# Mutations in a minibinder against ADP-L-glycero-D-manno-heptose-6-epimerase

The target was bacterial ADP-L-glycero-D-manno-heptose-6-epimerase.

Target sequence: MIIVTGGAGFIGSNIVKALNDKGITDILVVDNLKDGTKFVNLVDLNIADYMDKEDFLIQIMAGEEFGEIEAIFHEGACSSTTEWDGKYMMDNNYQYSKEILHYCLEREIPFLYASSAATYGGRTSDFIESREYEQPLNVYGYSKFLFDEYVRQVLPEANSQIVGFRYFNVYGPREGHKGSMASVAFHLNTQLNNGESPKLFEGSDGFKRDFVYVGDVAAVNLWFWEKRRIRHLQPGYRPRGVLPGRG

Starting binder sequence: MSSSKRTVELELLPDPSVTRRLEATDGPLFIRFDDDTDSLIISNDDGSLRIDADDADRGVWLSFHQ

Predicted starting complex, target first:
Amino acid sequence: MIIVTGGAGFIGSNIVKALNDKGITDILVVDNLKDGTKFVNLVDLNIADYMDKEDFLIQIMAGEEFGEIEAIFHEGACSSTTEWDGKYMMDNNYQYSKEILHYCLEREIPFLYASSAATYGGRTSDFIESREYEQPLNVYGYSKFLFDEYVRQVLPEANSQIVGFRYFNVYGPREGHKGSMASVAFHLNTQLNNGESPKLFEGSDGFKRDFVYVGDVAAVNLWFWEKRRIRHLQPGYRPRGVLPGRG
Amino acid sequence: MSSSKRTVELELLPDPSVTRRLEATDGPLFIRFDDDTDSLIISNDDGSLRIDADDADRGVWLSFHQ
Repeated sequence: MIIVTGGAGFIGSNIVKALNDKGITDILVVDNLKDGTKFVNLVDLNIADYMDKEDFLIQIMAGEEFGEIEAIFHEGACSSTTEWDGKYMMDNNYQYSKEILHYCLEREIPFLYASSAATYGGRTSDFIESREYEQPLNVYGYSKFLFDEYVRQVLPEANSQIVGFRYFNVYGPREGHKGSMASVAFHLNTQLNNGESPKLFEGSDGFKRDFVYVGDVAAVNLWFWEKRRIRHLQPGYRPRGVLPGRG
Repeated sequence: MSSSKRTVELELLPDPSVTRRLEATDGPLFIRFDDDTDSLIISNDDGSLRIDADDADRGVWLSFHQ
């Protein structure tokens, strides 16, 4: 079974779609449908079950077994840059992520997560070193930054895969449910309105400039998981150069 | 508009001194998977950043900066 937290959200639902495209449907989607309009991202997807985020957290903290978990793709967060309830944001983004991470580490479950793509809140240009909390733009950015620093501290003792992805300016299908909460770069680009739309690329032509296509984001997530999984399952695996004599 | 260099950065944790970087140019950025070498290749007109199965091990951050 694969678990996708935030699986009804923009990136999460595209990860579920990419898993479906590979014939994988044994997927538990974990989300909060308090904004029920997110259901549109799931209607065409094949999943085994849905679980509410709070119920999932209770079960994780209790150490409940979900059967054999092949990976957790942790995309779930409160992404509101206008939410200023600091306890709510830290509980939803920092503490929640830590509980899932430790559940994974104790069970040697691959943990792949959305890192600081929105660390910079309402600004799209600020990649400044995280030690200086550059702008108190919002508690969302701080919560993601603090979790990244926590991951860095636990990595030396980790015995299972941890991969973080820091995306700036992601766009694509299923983004529309976010409305005003869609990426700042996407909104700014749309508003420039100078007769030159950004070239949206799908396939082999490459991504132009400031935007990462969500299909590529999903493919990269799956690539990291699959290569790690394959390598650990093959006794005597040799990295790099294991294909001698091919010419 | 970009106010800084467009970059792709791979950070191999727990040692951030092991960082590989592709400086982007005005040209397009390409992402492809090479099944023959088990590699993810990110490229532009000036060069490429190659990520292989050893890099897909634990403790990796992949960043797309603008």

All structures and binding outcomes here were computed, not measured.

## L13M and L29M

The starting design served as the first baseline. L13M replaced a leucine in the binder's first strand that lay against target L155, and L29M replaced a loop leucine with no consistent target contact. The pair was predicted to leave binding about the same and was not kept. M13 still met target L155, suggesting that a flexible hydrophobic side chain could stand in for leucine. The binder shifted, and its H65 lost contact with target F127.

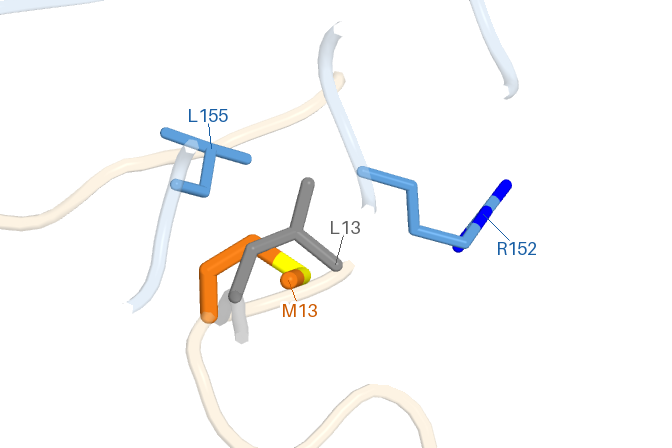
L13M beside target R152 and L155, with the old side chain in gray, the new one in orange and target residues in blue. In every panel, a dashed line is a polar contact in that particular model; the discussion ignores those that don't recur across predictions.

## L13F and D38S

L13F put an aromatic ring at the position facing target L155, while D38S removed a fourth-strand aspartate that formed a salt bridge with target K227. This variant was computed to be neutral, so the baseline stood. F13 retained the contact with L155, and S38 touched K227 without the charge pairing, which suggested that this bridge was dispensable. The pose again moved, separating binder H65 from target F127.

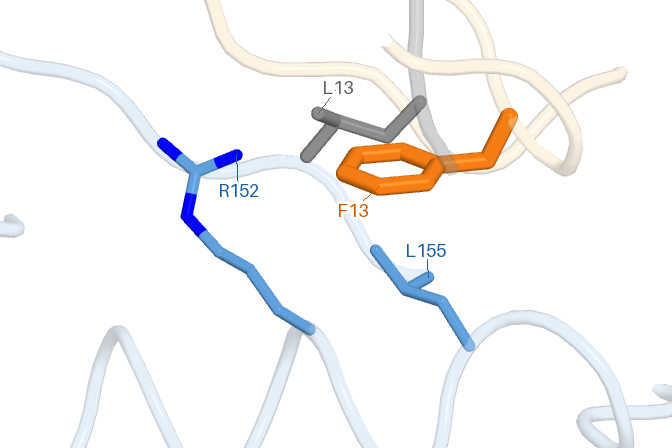
L13F with target R152 and L155.

## E11N and P14G

Binder E11, in the first strand, formed a salt bridge with target R152, and loop residue P14 rested on target P156. Mutating them to asparagine and glycine made little predicted difference to binding, and neither was retained. N11 only grazed target E129, and G14 only grazed target L155, while binder H65 gained a contact with target F168. Either the original contacts contributed little or the new one offset their loss.

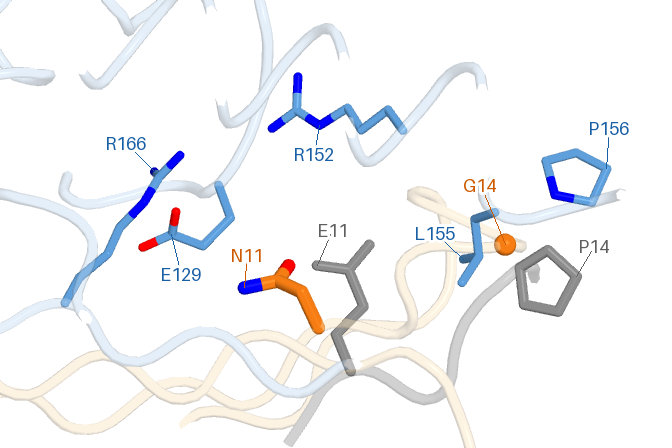
E11N and P14G with target E129, R152, L155, P156 and R166.

## L29K and D57E

L29K placed a charge at a loop position with no regular target partner. D57E lengthened an aspartate in the binder's helix that formed salt bridges with target R228 and R231. Together they were predicted to weaken binding and were discarded.

K29 found no lasting contact, and E57 exchanged both arginines for packing and a hydrogen bond with target Y237. Binder F33 and F64 also lost their contacts with target V220 and V212, respectively. The longer acid may have fitted the arginine pair poorly, although an effect of the lysine could not be excluded.

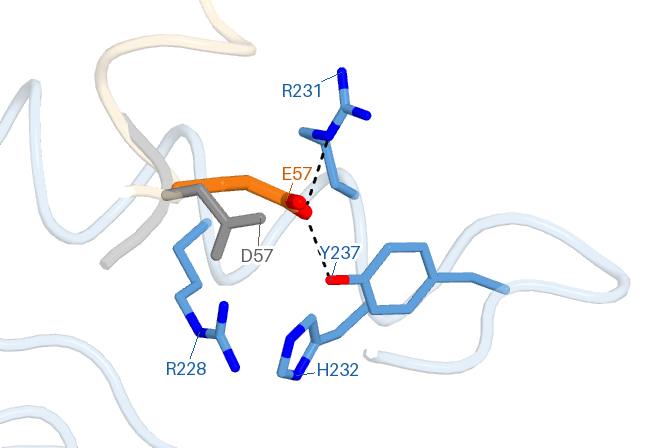
D57E with target R228, R231, H232 and Y237.

## D52N and S63A

D52N neutralized a fifth-strand residue that brushed target W223, and S63A removed the hydroxyl from a sixth-strand serine lying against target R166. Predicted binding was essentially unchanged, as was the baseline. Both new residues kept the old contacts, so the hydroxyl appeared unnecessary. In a shifted pose, binder T25 and G27 gained hydrogen bonds to target D210 and F211. These perhaps balanced the packing lost between binder I51 and A56 and target W223, and between binder F64 and target V212.

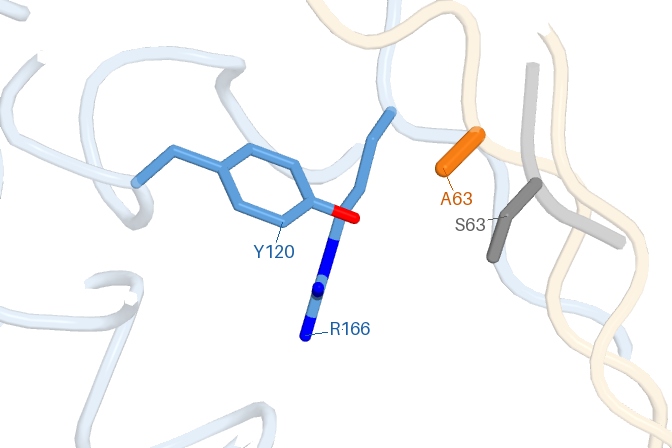
S63A with target Y120 and R166.

## E11K and I51F

E11K reversed the charge of the binder residue paired with target R152, and I51F enlarged a fifth-strand side chain seated against target W223 and F224. The combination was computed to be unfavorable and was dropped. The binder could not be placed reliably, leaving no contacts to interpret. Repulsion between the lysine and R152 was one plausible cause, and crowding of the target's aromatic pair was another.

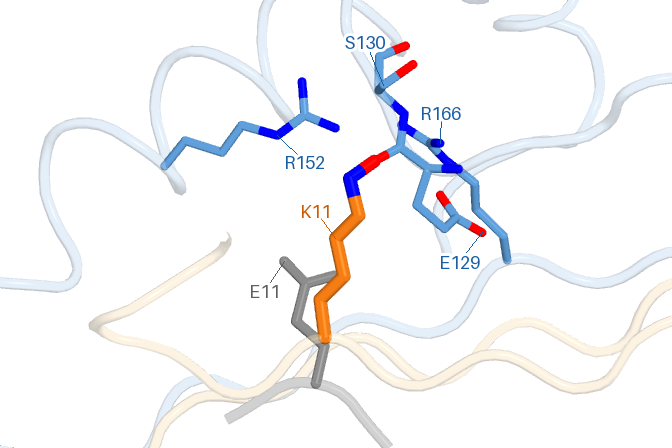
E11K with target E129, S130, R152 and R166.

## P14F and Q66Y

P14F replaced the loop proline next to target P156, and Q66Y replaced the terminal glutamine that touched target F168 and D210. The computed effect was neutral, and the variant was not adopted. F14 lay against target L155, while Y66 met target R209 and made a backbone hydrogen bond with target N169. Binder D26 gained a backbone hydrogen bond with R209, but binder H65 lost target F127. The rings seemed to trade contacts without net benefit.

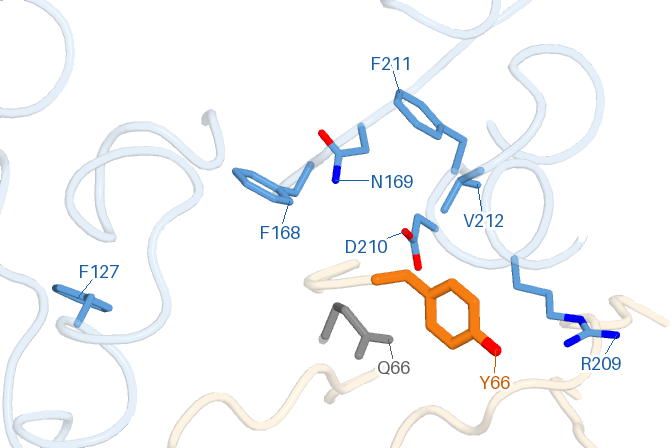
Q66Y with nearby target residues, including F168, N169, R209 and D210.

## G59E and H65R

Both mutations lay in the binder's sixth strand, where G59 shared a backbone hydrogen bond with target I162 and H65 touched target F127. G59E with H65R was predicted to strengthen binding, and this variant became the baseline.

E59 reached target L155 and formed a salt bridge with target R228. Binder D57 gained a backbone hydrogen bond with R228, while binder A56 lost one with target Q161. R65 sat near the like charge of target R166. The added acid therefore looked the likelier source of the gain, but neither mutation was tested alone.

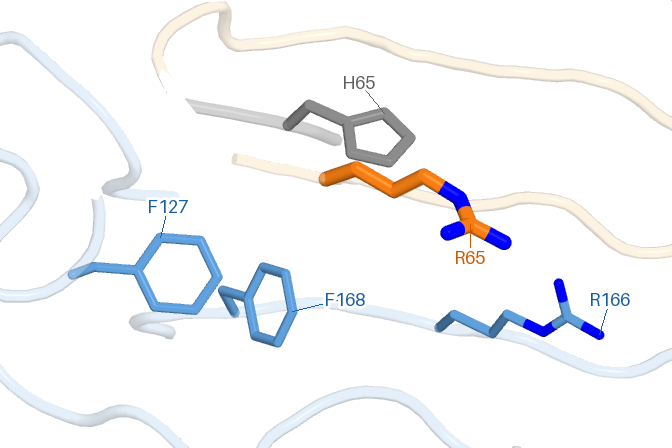
H65R with target F127, R166 and F168.

## L13N and D54E

L13N made the binder's contact with target L155 polar, and D54E extended a helix aspartate that formed a salt bridge with target R231. The pair was computed to be strongly unfavorable and was rejected. No dependable bound arrangement emerged. Because methionine and phenylalanine had been tolerated at position 13, loss of hydrophobic character was a reasonable explanation, though the longer acid could also have disturbed its bridge.

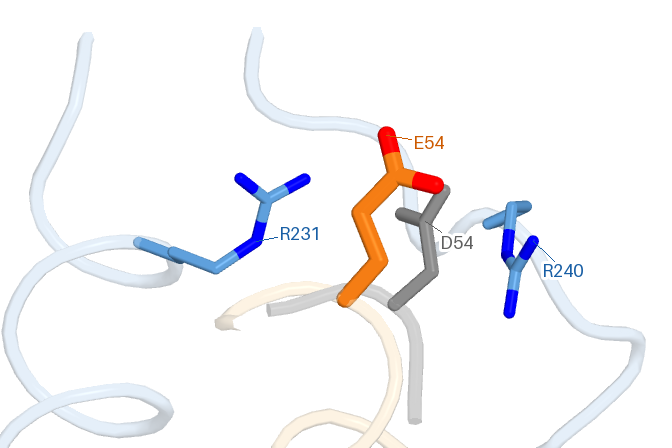
D54E with target R231 and R240.

## E11K and D26K

Two binder acids became lysines: E11, the partner of target R152, and D26, a loop residue in marginal contact with target R209. These mutations were predicted to weaken binding greatly, and the baseline was retained. The model gave no trustworthy pose, but both changes put positive charge at positions that had faced arginines. Since asparagine had been tolerated at position 11, repulsion seemed a better explanation than loss of the salt bridge alone.

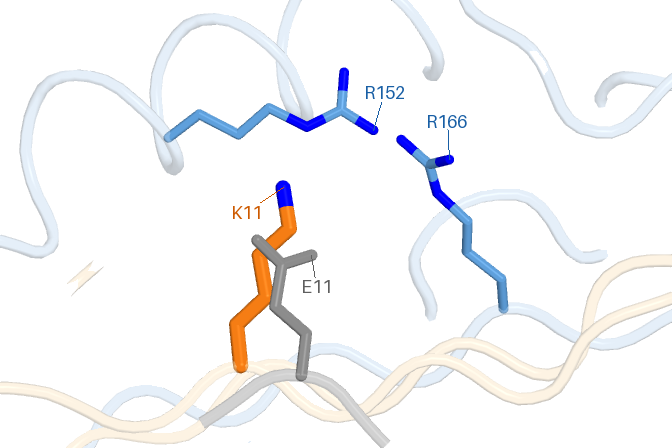
E11K with target R152 and R166.

## L29F and W61F

L29F enlarged the loop residue that lacked a stable target contact. W61F reduced a sixth-strand tryptophan that hydrogen-bonded to target Y113 and lay among target D148, V151, R152 and G164. The variant was computed to be favorable, and both mutations were carried forward.

F61 gave up the hydrogen bond and the D148 contact, packing against Y113 while keeping its other neighbors. The smaller, wholly nonpolar ring may have fitted this site better. F29 still had no consistent partner, although an indirect contribution remained possible.

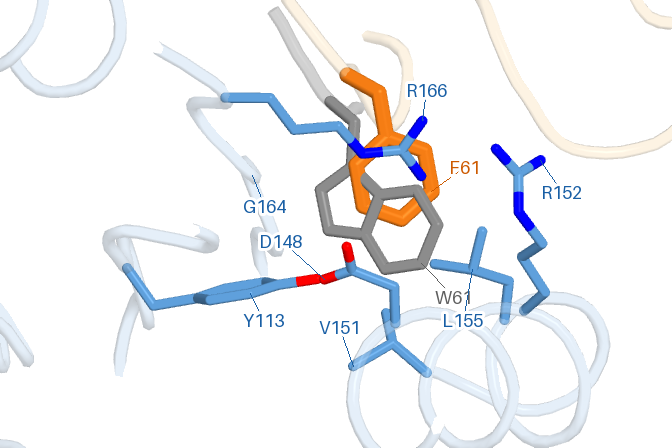
W61F with surrounding target residues, including Y113, D148, V151, R152 and G164.

## S39F and D57W

S39F altered a fourth-strand serine at the edge of target W223. D57W replaced the helix aspartate, which by now made a salt bridge and a backbone hydrogen bond with target R228 and hydrogen bonds with target H232 and Y237. Binding was predicted to weaken sharply, and the variant was set aside. Its placement was too uncertain to assign contacts. A bulky, uncharged ring probably could not sustain the aspartate's polar network, though F39 might also have interfered.

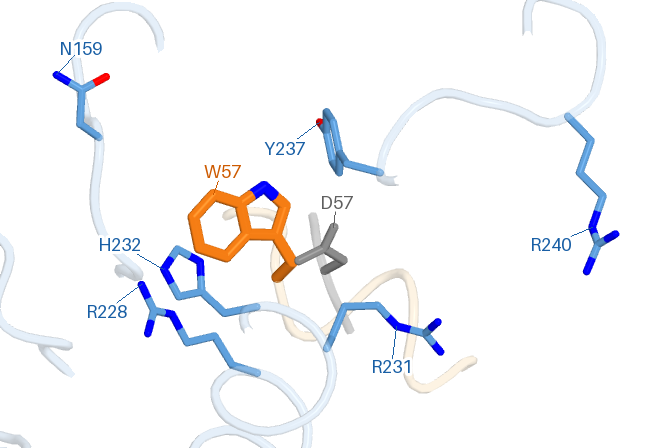
D57W with nearby target residues, including R228, R231, H232 and Y237.

## R6L and T25S

R6L replaced a loop arginine that lay against target R209 and D210 and hydrogen-bonded to the R209 backbone. T25S trimmed a loop threonine with no persistent target contact. The two were predicted to strengthen binding and entered the baseline.

The binder shifted, L6 settled against target D210 and F211, and binder R65 was no longer close to target R166. S25 remained without a regular partner. Nonpolar contact with F211 and relief of charge repulsion could both have helped, although the serine's share was not isolated.

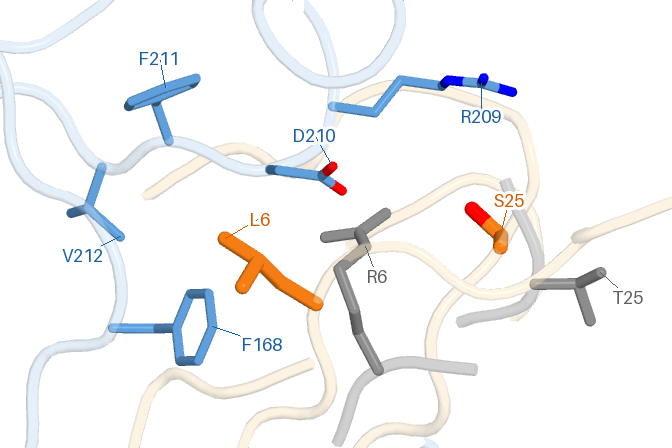
R6L and T25S with target F168, R209, D210, F211 and V212.

## L6R and D54E

L6R restored arginine where leucine had met target D210 and F211, and D54E again lengthened the acid paired with target R231. This combination was computed to be unfavorable, so L6 and D54 stayed. In an altered pose, R6 regained its hydrogen bond to the target R209 backbone but lost the leucine's packing, and binder P28 met target K208. E54 only skimmed R231. The lost packing and the lost salt bridge were both plausible causes.

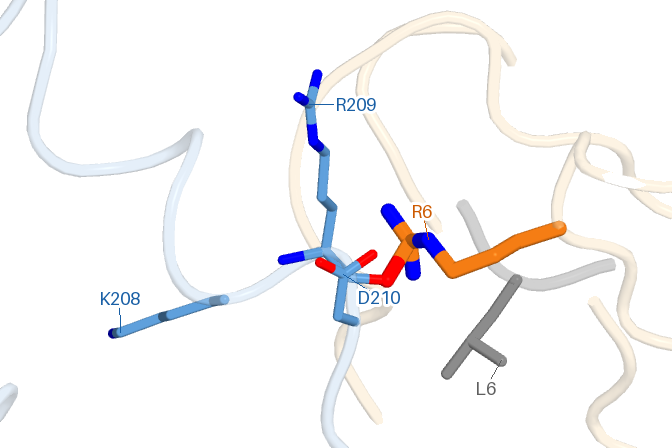
L6R with target K208, R209 and D210, the old binder being superimposed on the new pose.

## K5S and R65F

K5S removed a loop lysine that touched the similarly charged target R209, and R65F replaced the sixth-strand arginine, now resting against target Y120. The variant was predicted to weaken binding severely and was not kept. No reliable complex was obtained, and the earlier contacts did not explain the result, since removing a like charge and offering a ring to tyrosine both looked chemically reasonable.

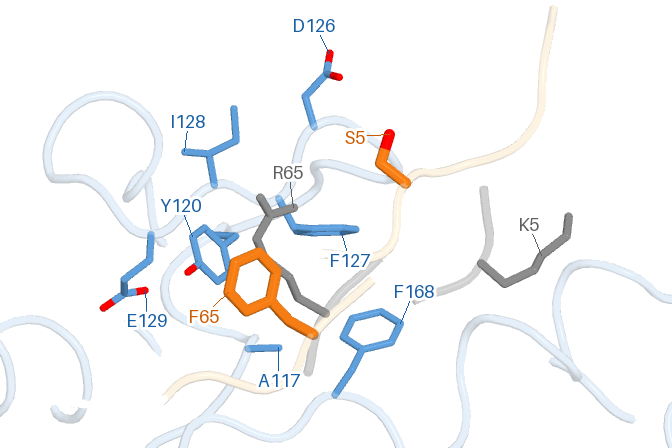
R65F and K5S, shown with target residues including Y120, F127, E129 and F168.

## P14A and F64Y

P14A changed a loop proline by then in slight contact with target L155. F64Y added a hydroxyl to a sixth-strand residue whose ring met target V212 and whose backbone hydrogen-bonded to target R166 and F168. The pair was computed to be highly unfavorable, leaving the baseline in place. The binder's position could not be resolved with confidence. Glycine and phenylalanine had been tolerated at position 14 in an earlier baseline, so a hydroxyl in nonpolar surroundings was the more likely cause.

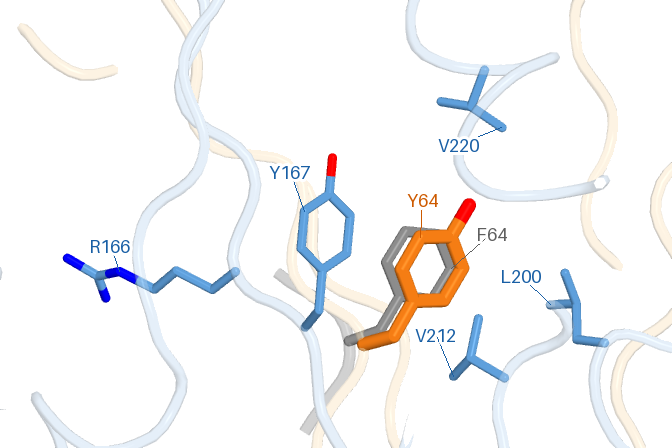
F64Y with target R166, Y167, L200, V212 and V220.

## Final design and target preferences

The best design carried R6L, T25S, L29F, G59E, W61F and H65R. It was predicted to bind far better than the starting design, with a confidently modelled interface.

Final binder sequence: MSSSKLTVELELLPDPSVTRRLEASDGPFFIRFDDDTDSLIISNDDGSLRIDADDADREVFLSFRQ

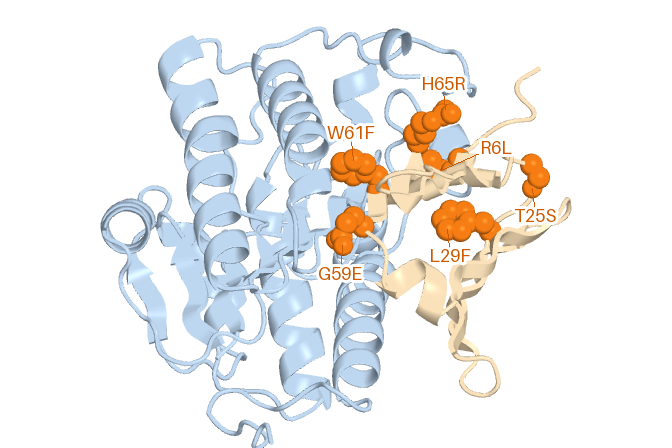
The final complex, with the target in pale blue, the binder in pale orange and side chains that differ from the start as orange spheres.

The predictions favored a binder strand whose V60, L62 and F64 paired through the backbone with the target stretch from I162 to F168. Beside it, hydrophobic binder residues I31, F33, L40, I51 and A56 covered the target helix bearing V220, W223 and F224. The preferred binder also had phenylalanine at 61 and 64, leucine at 6 against target F211, and a hydrophobic residue at 13 against target L155. Its F29 reached target V212 in the final model.

Around this core, the predictions favored acids facing the target's arginines: binder D54 at target R231, and binder D57 and E59 at target R228. The salt bridges from binder E11 and D38 appeared more expendable.

Because mutations came in pairs, individual liabilities remained inferences. With that caveat, the predictions argued against lysine at binder positions 11 and 26, a polar residue at 13, longer acids at 54 and 57, added aromatic bulk at 39, 51 and 57, tyrosine at 64, and the combination of K5S with R65F.